# Tuning a minibinder against a bacterial mobilisation domain

The target is a bacterial mobilisation domain-containing protein from Gammaproteobacteria.

Target sequence: MENQKQILTRHEFMLSPDHQERLDAMVKDHPTINTRVGMIRALLDSKPIEQTTVVRLDQEHVNQIARLGNLLNQYARLAYTYASTGEPIAATVLHEKIDRANRLLSEILKEVRGDAA

Starting binder: MSRRERLEEIVRGLEEFVRKFRRLLRLAEELERDARRAGMSEEAIRAAEEIQRITREIIRFLERAIREIRRELA

The two are predicted to dock like this:
């Protein structure tokens, strides 16, 4: 909790009847927040509106991560081509490693794009 | 949530990304070794090497971002 006196600014805005009803229900159900403005402040501060727990990378880094996926697919195609030409590879182990890398990369992309919610 | 608490949560998220990218880096190193041992094409070896290069660049970027935020939190 901050120790400083805050300077507050007044704002006026309109809510639809549905939004007003939801806000009032949230206030009624809350054990310690008993005003509309208090609830609005709590919502802006955080939870239950999930906001910003996700790392946001710029588009350039998202593109680099997508390139990793393309390169992994290229590797996989070359590995399976090698297996199909009669060159023995430990296919089960190689497949497992490629799958683990794919799952990890998919997980990362989902988090970077904010799809984890 | 205060600005400090938000920044701390961002740092935790960045650290989790670094851990995941380091796991990916280890897997890519294994893929390169497997390609060399199996005698796979030079193209396959280069793909595994390029995965490692890009992953290291991303890790360095993330670690720099973590340092910047922690400096602000100090």
């Amino acid at each position: 909790m901050e120790n400083q006196k805050q300077i507050l600014t007044r704002h006026e805005f309109m809510l639809s009847p549905d939004h007003q009803e939801r806000l009032d229900a949230m206030v009624k159900d809350h054990p310690t927040i008993n005003t509309r403005v208090g609830m609005i402040r709590a919502l802006l501060d955080s939870k239950p509106i999930e906001q910003t727990t996700v790392v946001r990378l710029d588009q350039e880094h998202v593109n680099q991560i997508a390139r990793l996926g393309n390169l992994l697919n290229q590797y996989a195609r070359l590995a399976y081509t090698y297996a199909s030409t009669g060159e023995p590879i430990a296919a089960t182990v190689l497949h497992e490693k490629i799958d683990r890398a794919n799952r990890l990369l998919s997980e990362i992309l989902k988090e970077v794009r904010g799809d984890a919610a | 949530m205060s600005r400090r608490e938000r920044l701390e949560e961002i740092v935790r998220g960045l650290e989790e990304f670094v851990r995941k990218f380091r796991r990916l880096l280890r897997l890519a190193e294994e893929l390169e070794r497997d390609a060399r041992r199996a005698g796979m094409s030079e193209e396959a070896i280069r793909a595994a090497e390029e995965i490692q290069r890009i992953t290291r660049e991303i890790i360095r970027f993330l670690e720099r971002a973590i340092r910047e935020i922690r400096r602000e939190l100090a």

All structures and outcomes here are model predictions, with none measured by experiment.

## Step 1: R23E + A48G

Binder Arg23, on the first helix, rests against target Leu104, while Ala48, on the second, meets target Tyr75. With both mutations, the modelled interface deteriorates, so the starting design remains the current lead. Glu23 keeps its contact and adds a salt bridge to target Arg100, but Gly48 hardly reaches the tyrosine. Glycine's missing side chain and poor helix propensity may outweigh the new charge pair.

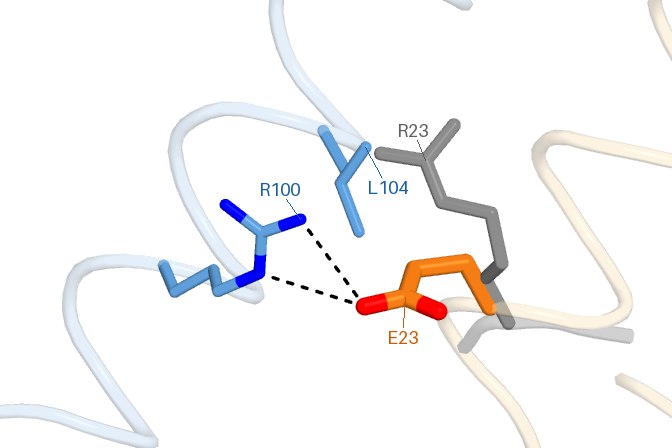
R23E near target Arg100 and Leu104, with the old side chain gray, the new one orange and target residues blue. Here and below, any dashes link polar atoms that lie close in one sampled model; the text follows the consensus of the predictions, so the two can differ.

## Step 2: D34N + L62W

Binder Asp34 forms a salt bridge with target Lys97, and Leu62, on the second helix, only grazes target Leu57. The variant is far less likely to bind, by the model, which cannot place it reliably. Neutralising the aspartate or accommodating a bulky tryptophan could each be responsible.

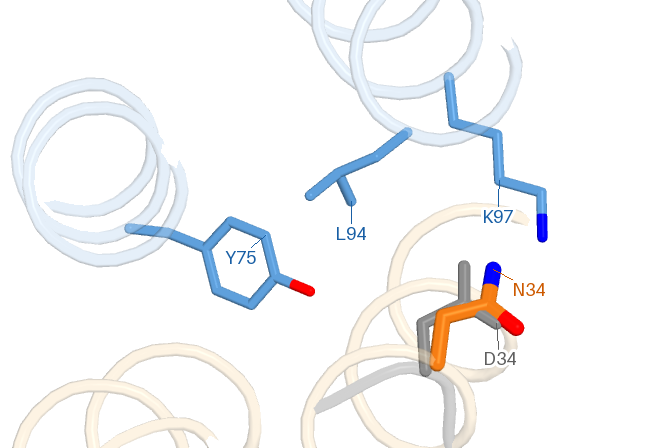
D34N overlaid on the earlier pose, near target Tyr75, Leu94 and Lys97.

## Step 3: F17L + A35S

On the binder's first helix, Phe17 touches target Val55, Glu111 and Val112, and Ala35 touches target Tyr75. The modelled interface improves, making this the current lead. The binder shifts position, and neither Leu17 nor Ser35 holds a consistent target contact, so the contacts leave the gain unexplained.

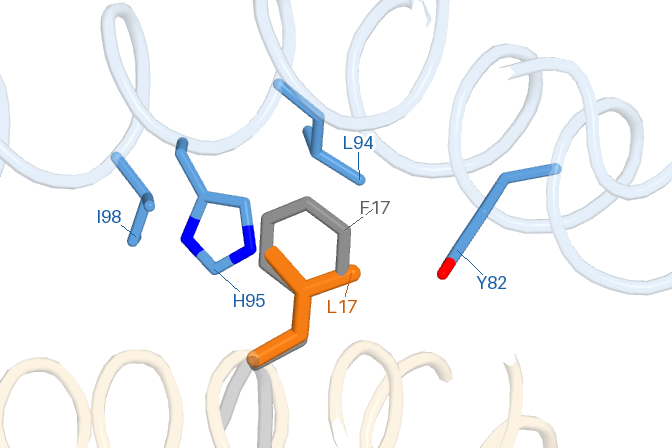
F17L with the old binder overlaid on the new pose, near target Tyr82, Leu94, His95 and Ile98.

## Step 4: G13I + K20Y

In the current lead, neither Gly13 nor Lys20 of the first helix has a stable target contact. This pair is expected to reduce affinity sharply. Ile13 finds no partner, while Tyr20 lies against target Glu107, Ile108 and Glu111. A neutral ring may suit that acidic patch less well than a positive lysine.

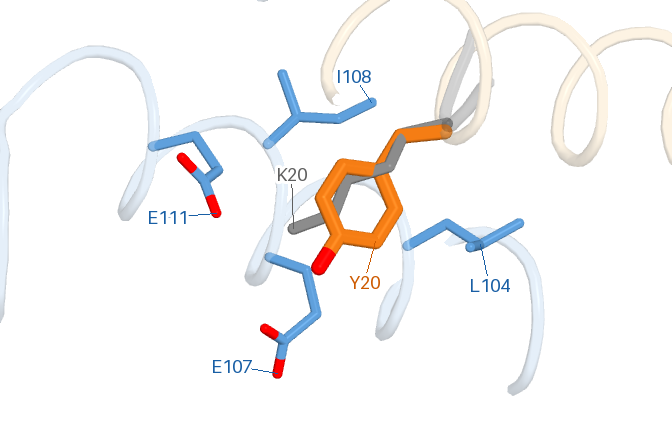
K20Y with the old binder overlaid on the new pose, near target Leu104, Glu107, Ile108 and Glu111.

## Step 5: F21M + L31I

Binder Phe21 and Leu31, both on the first helix, also lack persistent target contacts in the current lead. By the model, the variant is less likely to bind. The pose moves, with Met21 reaching target Ile108 and Ile31 meeting target Tyr75, Lys97 and Ile98. These added contacts do not explain the decline, though isoleucine's branch near the backbone may fit awkwardly.

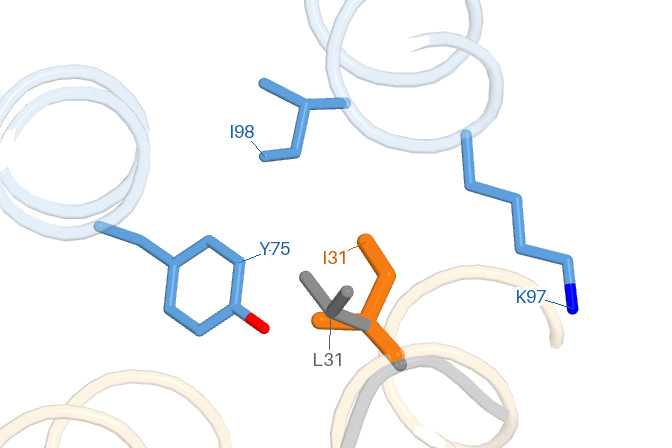
L31I with the old binder overlaid on the new pose, near target Tyr75, Lys97 and Ile98.

## Step 6: L27N + I51D

Binder Leu27 has no regular partner on the target, whereas Ile51, on the second helix, nestles against target Leu68 and Leu72. The modelled interface deteriorates badly, and no dependable pose emerges. Burying aspartate's charge against leucines is a likely cost, though Asn27 could also weaken the first helix.

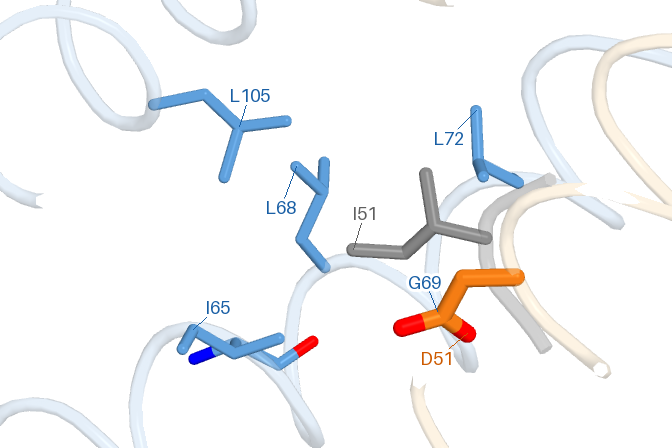
I51D overlaid on the earlier pose, near target Ile65, Leu68, Leu72 and Leu105.

## Step 7: L24Y + L62A

Binder Leu24, midway along the first helix, sits against target Ala101, while Leu62 makes no lasting target contact. A large loss of affinity is predicted. Tyr24 touches target Ala101 and Leu105, and Ala62 stays out of the interface. The ring may be too big for this spot, or shrinking Leu62 may loosen the binder's own core.

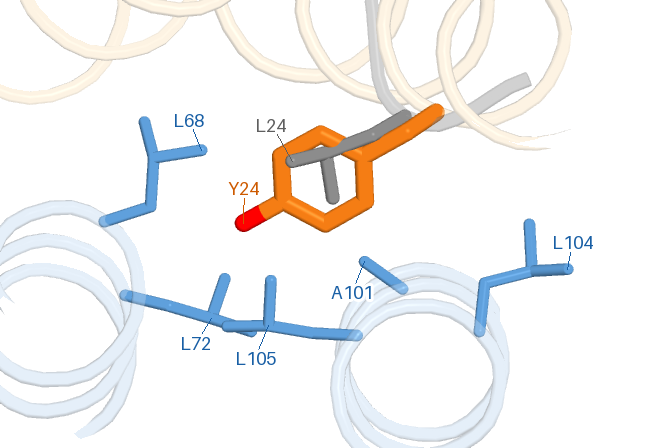
L24Y with the old binder overlaid on the new pose, near target Leu72, Ala101, Leu104 and Leu105.

## Step 8: L24N + I54K

Binder Leu24 again starts beside target Ala101, and Ile54, on the second helix, has no consistent target contact. The model finds this variant much less likely to bind and settles on no convincing arrangement. With both tyrosine and asparagine faring poorly, position 24 may need a medium-sized nonpolar side chain, although neither was tested alone.

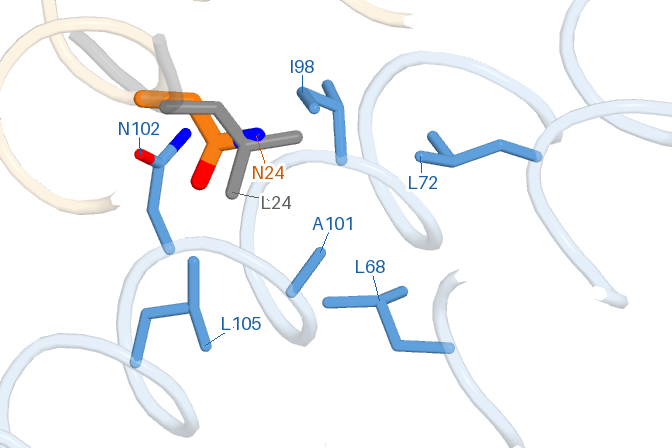
L24N overlaid on the earlier pose, near target Leu68, Leu72, Ala101 and Leu105.

## Step 9: A48I + I58L

Neither Ala48 nor Ile58, both on the binder's second helix, reliably touches the target in the current lead. Together, these mutations are expected to enhance affinity, and both are carried forward. Ile48 leans on target Tyr75, and Leu58 fits against target His61, Gln64 and Ile65. Nonpolar contact at separate points may anchor the helix, with the credit impossible to divide.

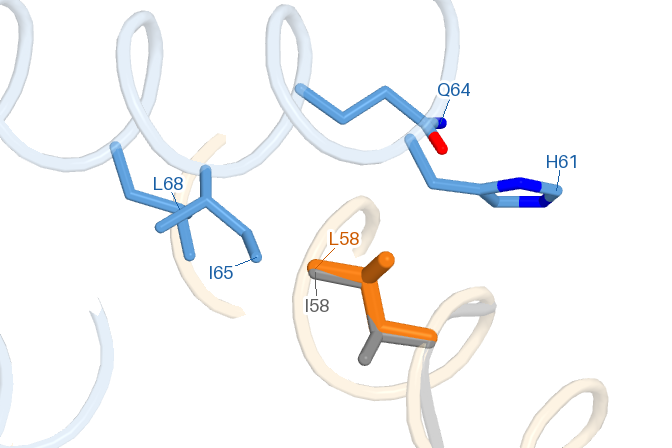
I58L with the old binder overlaid on the new pose, near target His61, Gln64, Ile65 and Leu68.

## Step 10: L31M + T55A

Binder Leu31 now touches target Tyr75, Leu94, Lys97 and Ile98, while Thr55, on the second helix, just brushes target Leu68. Predicted affinity is essentially unchanged, and the current lead stays. Despite a shifted pose, Met31 keeps those partners except Leu94 and makes a backbone hydrogen bond to Tyr75. Ala55 remains marginal. Flexible methionine seems a reasonable substitute for leucine.

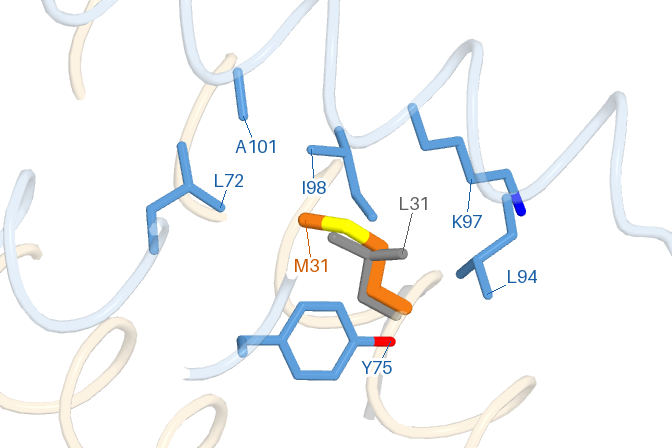
L31M near target Tyr75, Leu94, Lys97 and Ile98.

## Step 11: E16R + A47I

Binder Glu16, on the first helix, has no stable target contact, and Ala47, on the second, only skims target Leu71, Gln74 and Tyr75. This variant is more likely to bind, by the model, and becomes the current lead.

Arg16 forms a salt bridge with target Glu111, and Ile47 sits firmly against the residues alanine skimmed. The pose also shifts, bringing binder Glu9 to target Thr53, and binder Leu14 and Leu17 to target Val55. Better charge matching and a filled gap could both contribute.

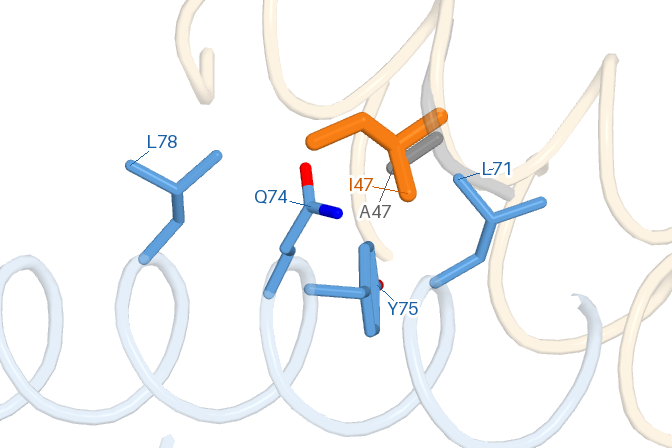
A47I near target Leu71, Gln74, Tyr75 and Leu78.

## Step 12: L31W + A38G

Binder Leu31 lies among target Tyr75, Leu94, Lys97 and Ile98, with a backbone hydrogen bond to Tyr75. Ala38, late in the first helix, touches target Tyr82. Here the modelled interface deteriorates severely.

Trp31 reaches target Leu72 and Ala101 but loses Leu94 and the hydrogen bond, while Gly38 hydrogen-bonds to Tyr82 through its backbone. Contacts elsewhere slip, including binder Ala44 with target Leu78. Tryptophan may crowd the site, and glycine may fray the helix.

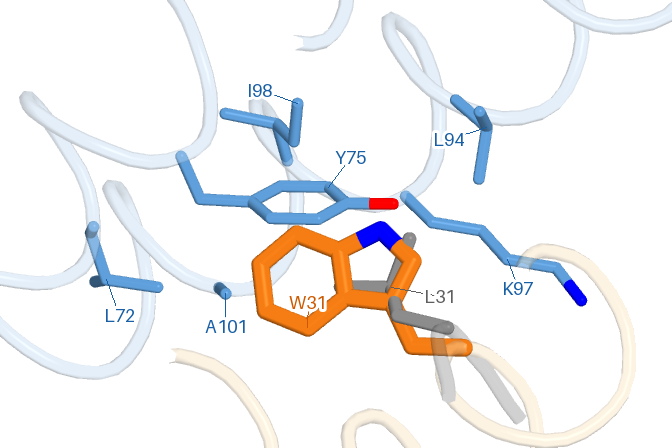
L31W near target Leu72, Tyr75, Leu94, Lys97, Ile98 and Ala101.

## Step 13: I10L + I47K

Binder Ile10, early in the first helix, has no steady partner, while Ile47 covers target Leu71, Gln74 and Tyr75. The modelled interface holds about level, and neither mutation is kept. Leu10 faintly contacts target Val55. Lys47 hydrogen-bonds to Gln74 and lies along target Tyr75 and Leu78, though binder Leu31 loses its hydrogen bond. Lysine's long carbon chain probably replaces some of isoleucine's packing.

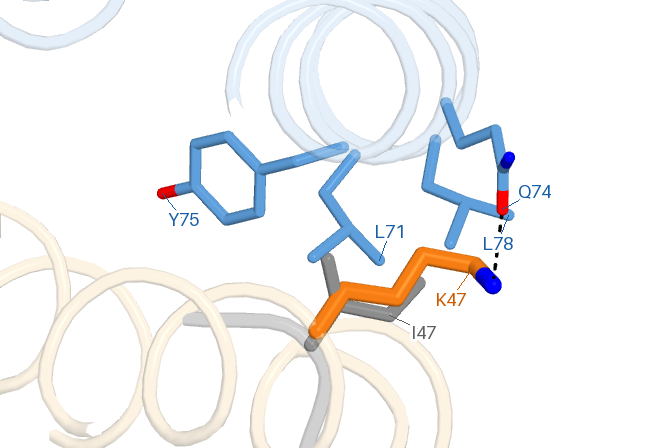
I47K near target Leu71, Gln74, Tyr75 and Leu78.

## Step 14: L14D + I54E

Binder Leu14 touches target Val55, and Ile54 now meets target Gln64, Arg67 and Leu68. Binding looks about as likely as before, by the model, so the current lead stands.

Asp14 loses its contact, and binder Glu9 and Leu17 release the same target loop. Glu54 retains Leu68, hydrogen-bonds to Gln64 and forms a salt bridge with Arg67, while binder Phe61 and Leu62 reach target Leu57. Gains and losses may cancel. That arginine could also help explain why lysine at position 54 accompanied a drop in step 8.

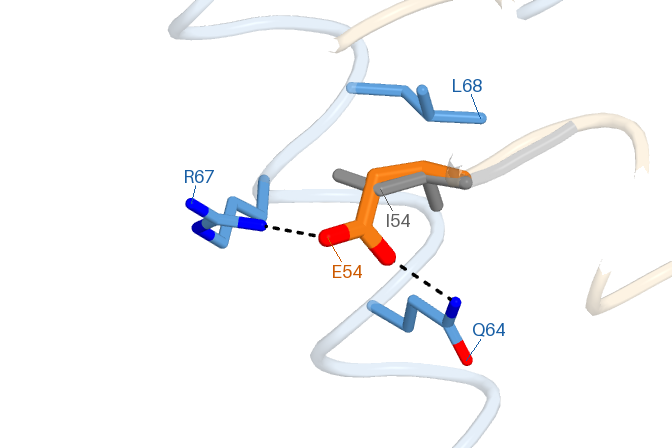
I54E with the old binder overlaid on the new pose, near target Gln64, Arg67 and Leu68.

## Step 15: E30Y + S35F

Binder Glu30, on the first helix, forms a salt bridge with target Lys97, and Ser35 now hydrogen-bonds to target Tyr75. The mutations are expected to reduce affinity greatly, leaving no trustworthy pose. Tyrosine cannot supply the negative charge, and phenylalanine may overfill a site that accepts alanine or serine.

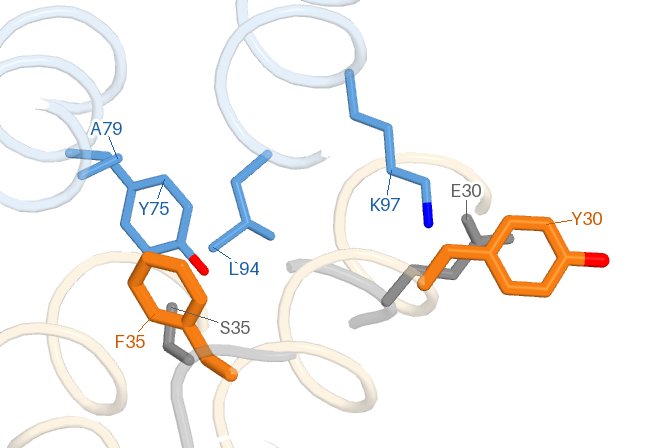
S35F and E30Y near target Tyr75, Ala79, Leu94 and Lys97.

## Step 16: K20S + L58Y

Binder Lys20 now lies along target Leu104 and Ile108 and forms salt bridges with Glu107 and Glu111. Leu58 contacts target His61, Gln64 and Ile65. Binding becomes far less likely, by the model.

Ser20 keeps only Ile108. Tyr58 retains leucine's partners and adds a hydrogen bond to His61, but binder Glu57 loses its bond to Gln64. As in step 4, removing lysine's charge is a plausible cause, though the larger ring may contribute.

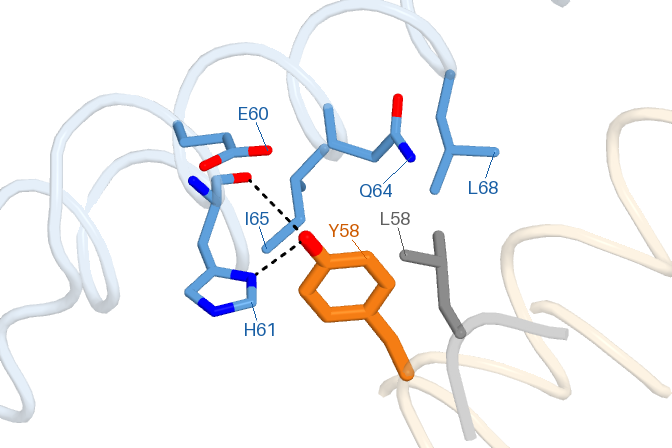
L58Y near target His61, Gln64, Ile65 and Leu68.

## Step 17: L17I + I54V

Binder Leu17 now touches target Val55, Ile108, Glu111 and Val112, while Ile54 meets target Gln64, Arg67 and Leu68. Little change in affinity is expected, and the current lead is retained. Ile17 keeps only Val55 and Glu111, and Val54 only Leu68. Both positions appear to tolerate modest changes in aliphatic shape.

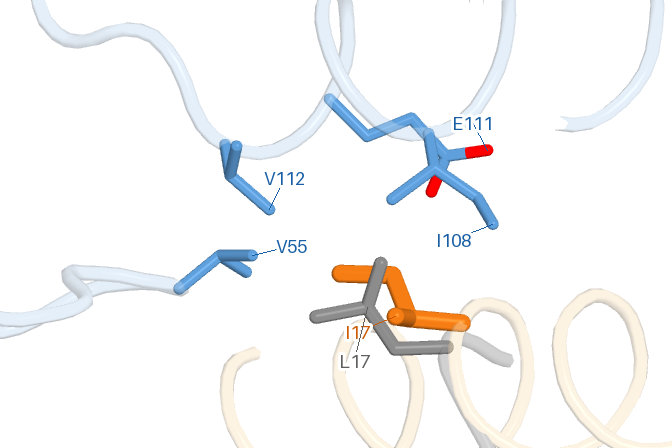
L17I near target Val55, Ile108, Glu111 and Val112.

## The final design

The best design comes from step 11 and carries E16R + F17L + A35S + A47I + A48I + I58L. Its interface is confidently modelled, and it is predicted to be far more likely to bind than the starting design.

Final binder: MSRRERLEEIVRGLERLVRKFRRLLRLAEELERDSRRAGMSEEAIRIIEEIQRITRELIRFLERAIREIRRELA

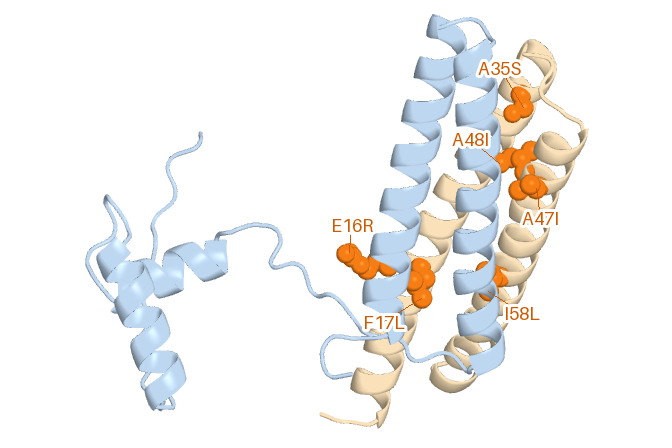
The final complex, with the target pale blue, the binder pale orange and side chains that differ from the start as orange spheres.

## What this target wants

Because every step pairs mutations, preferences at individual positions are inferences. The predictions favor two helices presenting medium-sized nonpolar side chains. Binder Leu24 and Leu31 cover target Ala101, Ile98 and Tyr75, while Ile51 meets target Leu68, Leu71 and Leu72. Ile47 and Ile48 flank target Tyr75, and Leu58 reaches target Ile65. Methionine appears acceptable at binder position 31, lysine at 47, either leucine or isoleucine at 17, and valine or glutamate at 54.

Around this core, the predictions favor complementary charges: binder Arg16 and Lys20 facing the target's acidic Glu107 and Glu111 patch, Glu30 and Asp34 facing target Lys97, and Glu50 facing target Arg67. Binder position 35 seems to need a small residue, with serine able to hydrogen-bond to target Tyr75.

They disfavor variants with aromatic rings at binder positions 24, 31, 35 or 58, small polar or charged residues at 24 or 51, new glycines in the helices, or lost charges at 20, 30 or 34.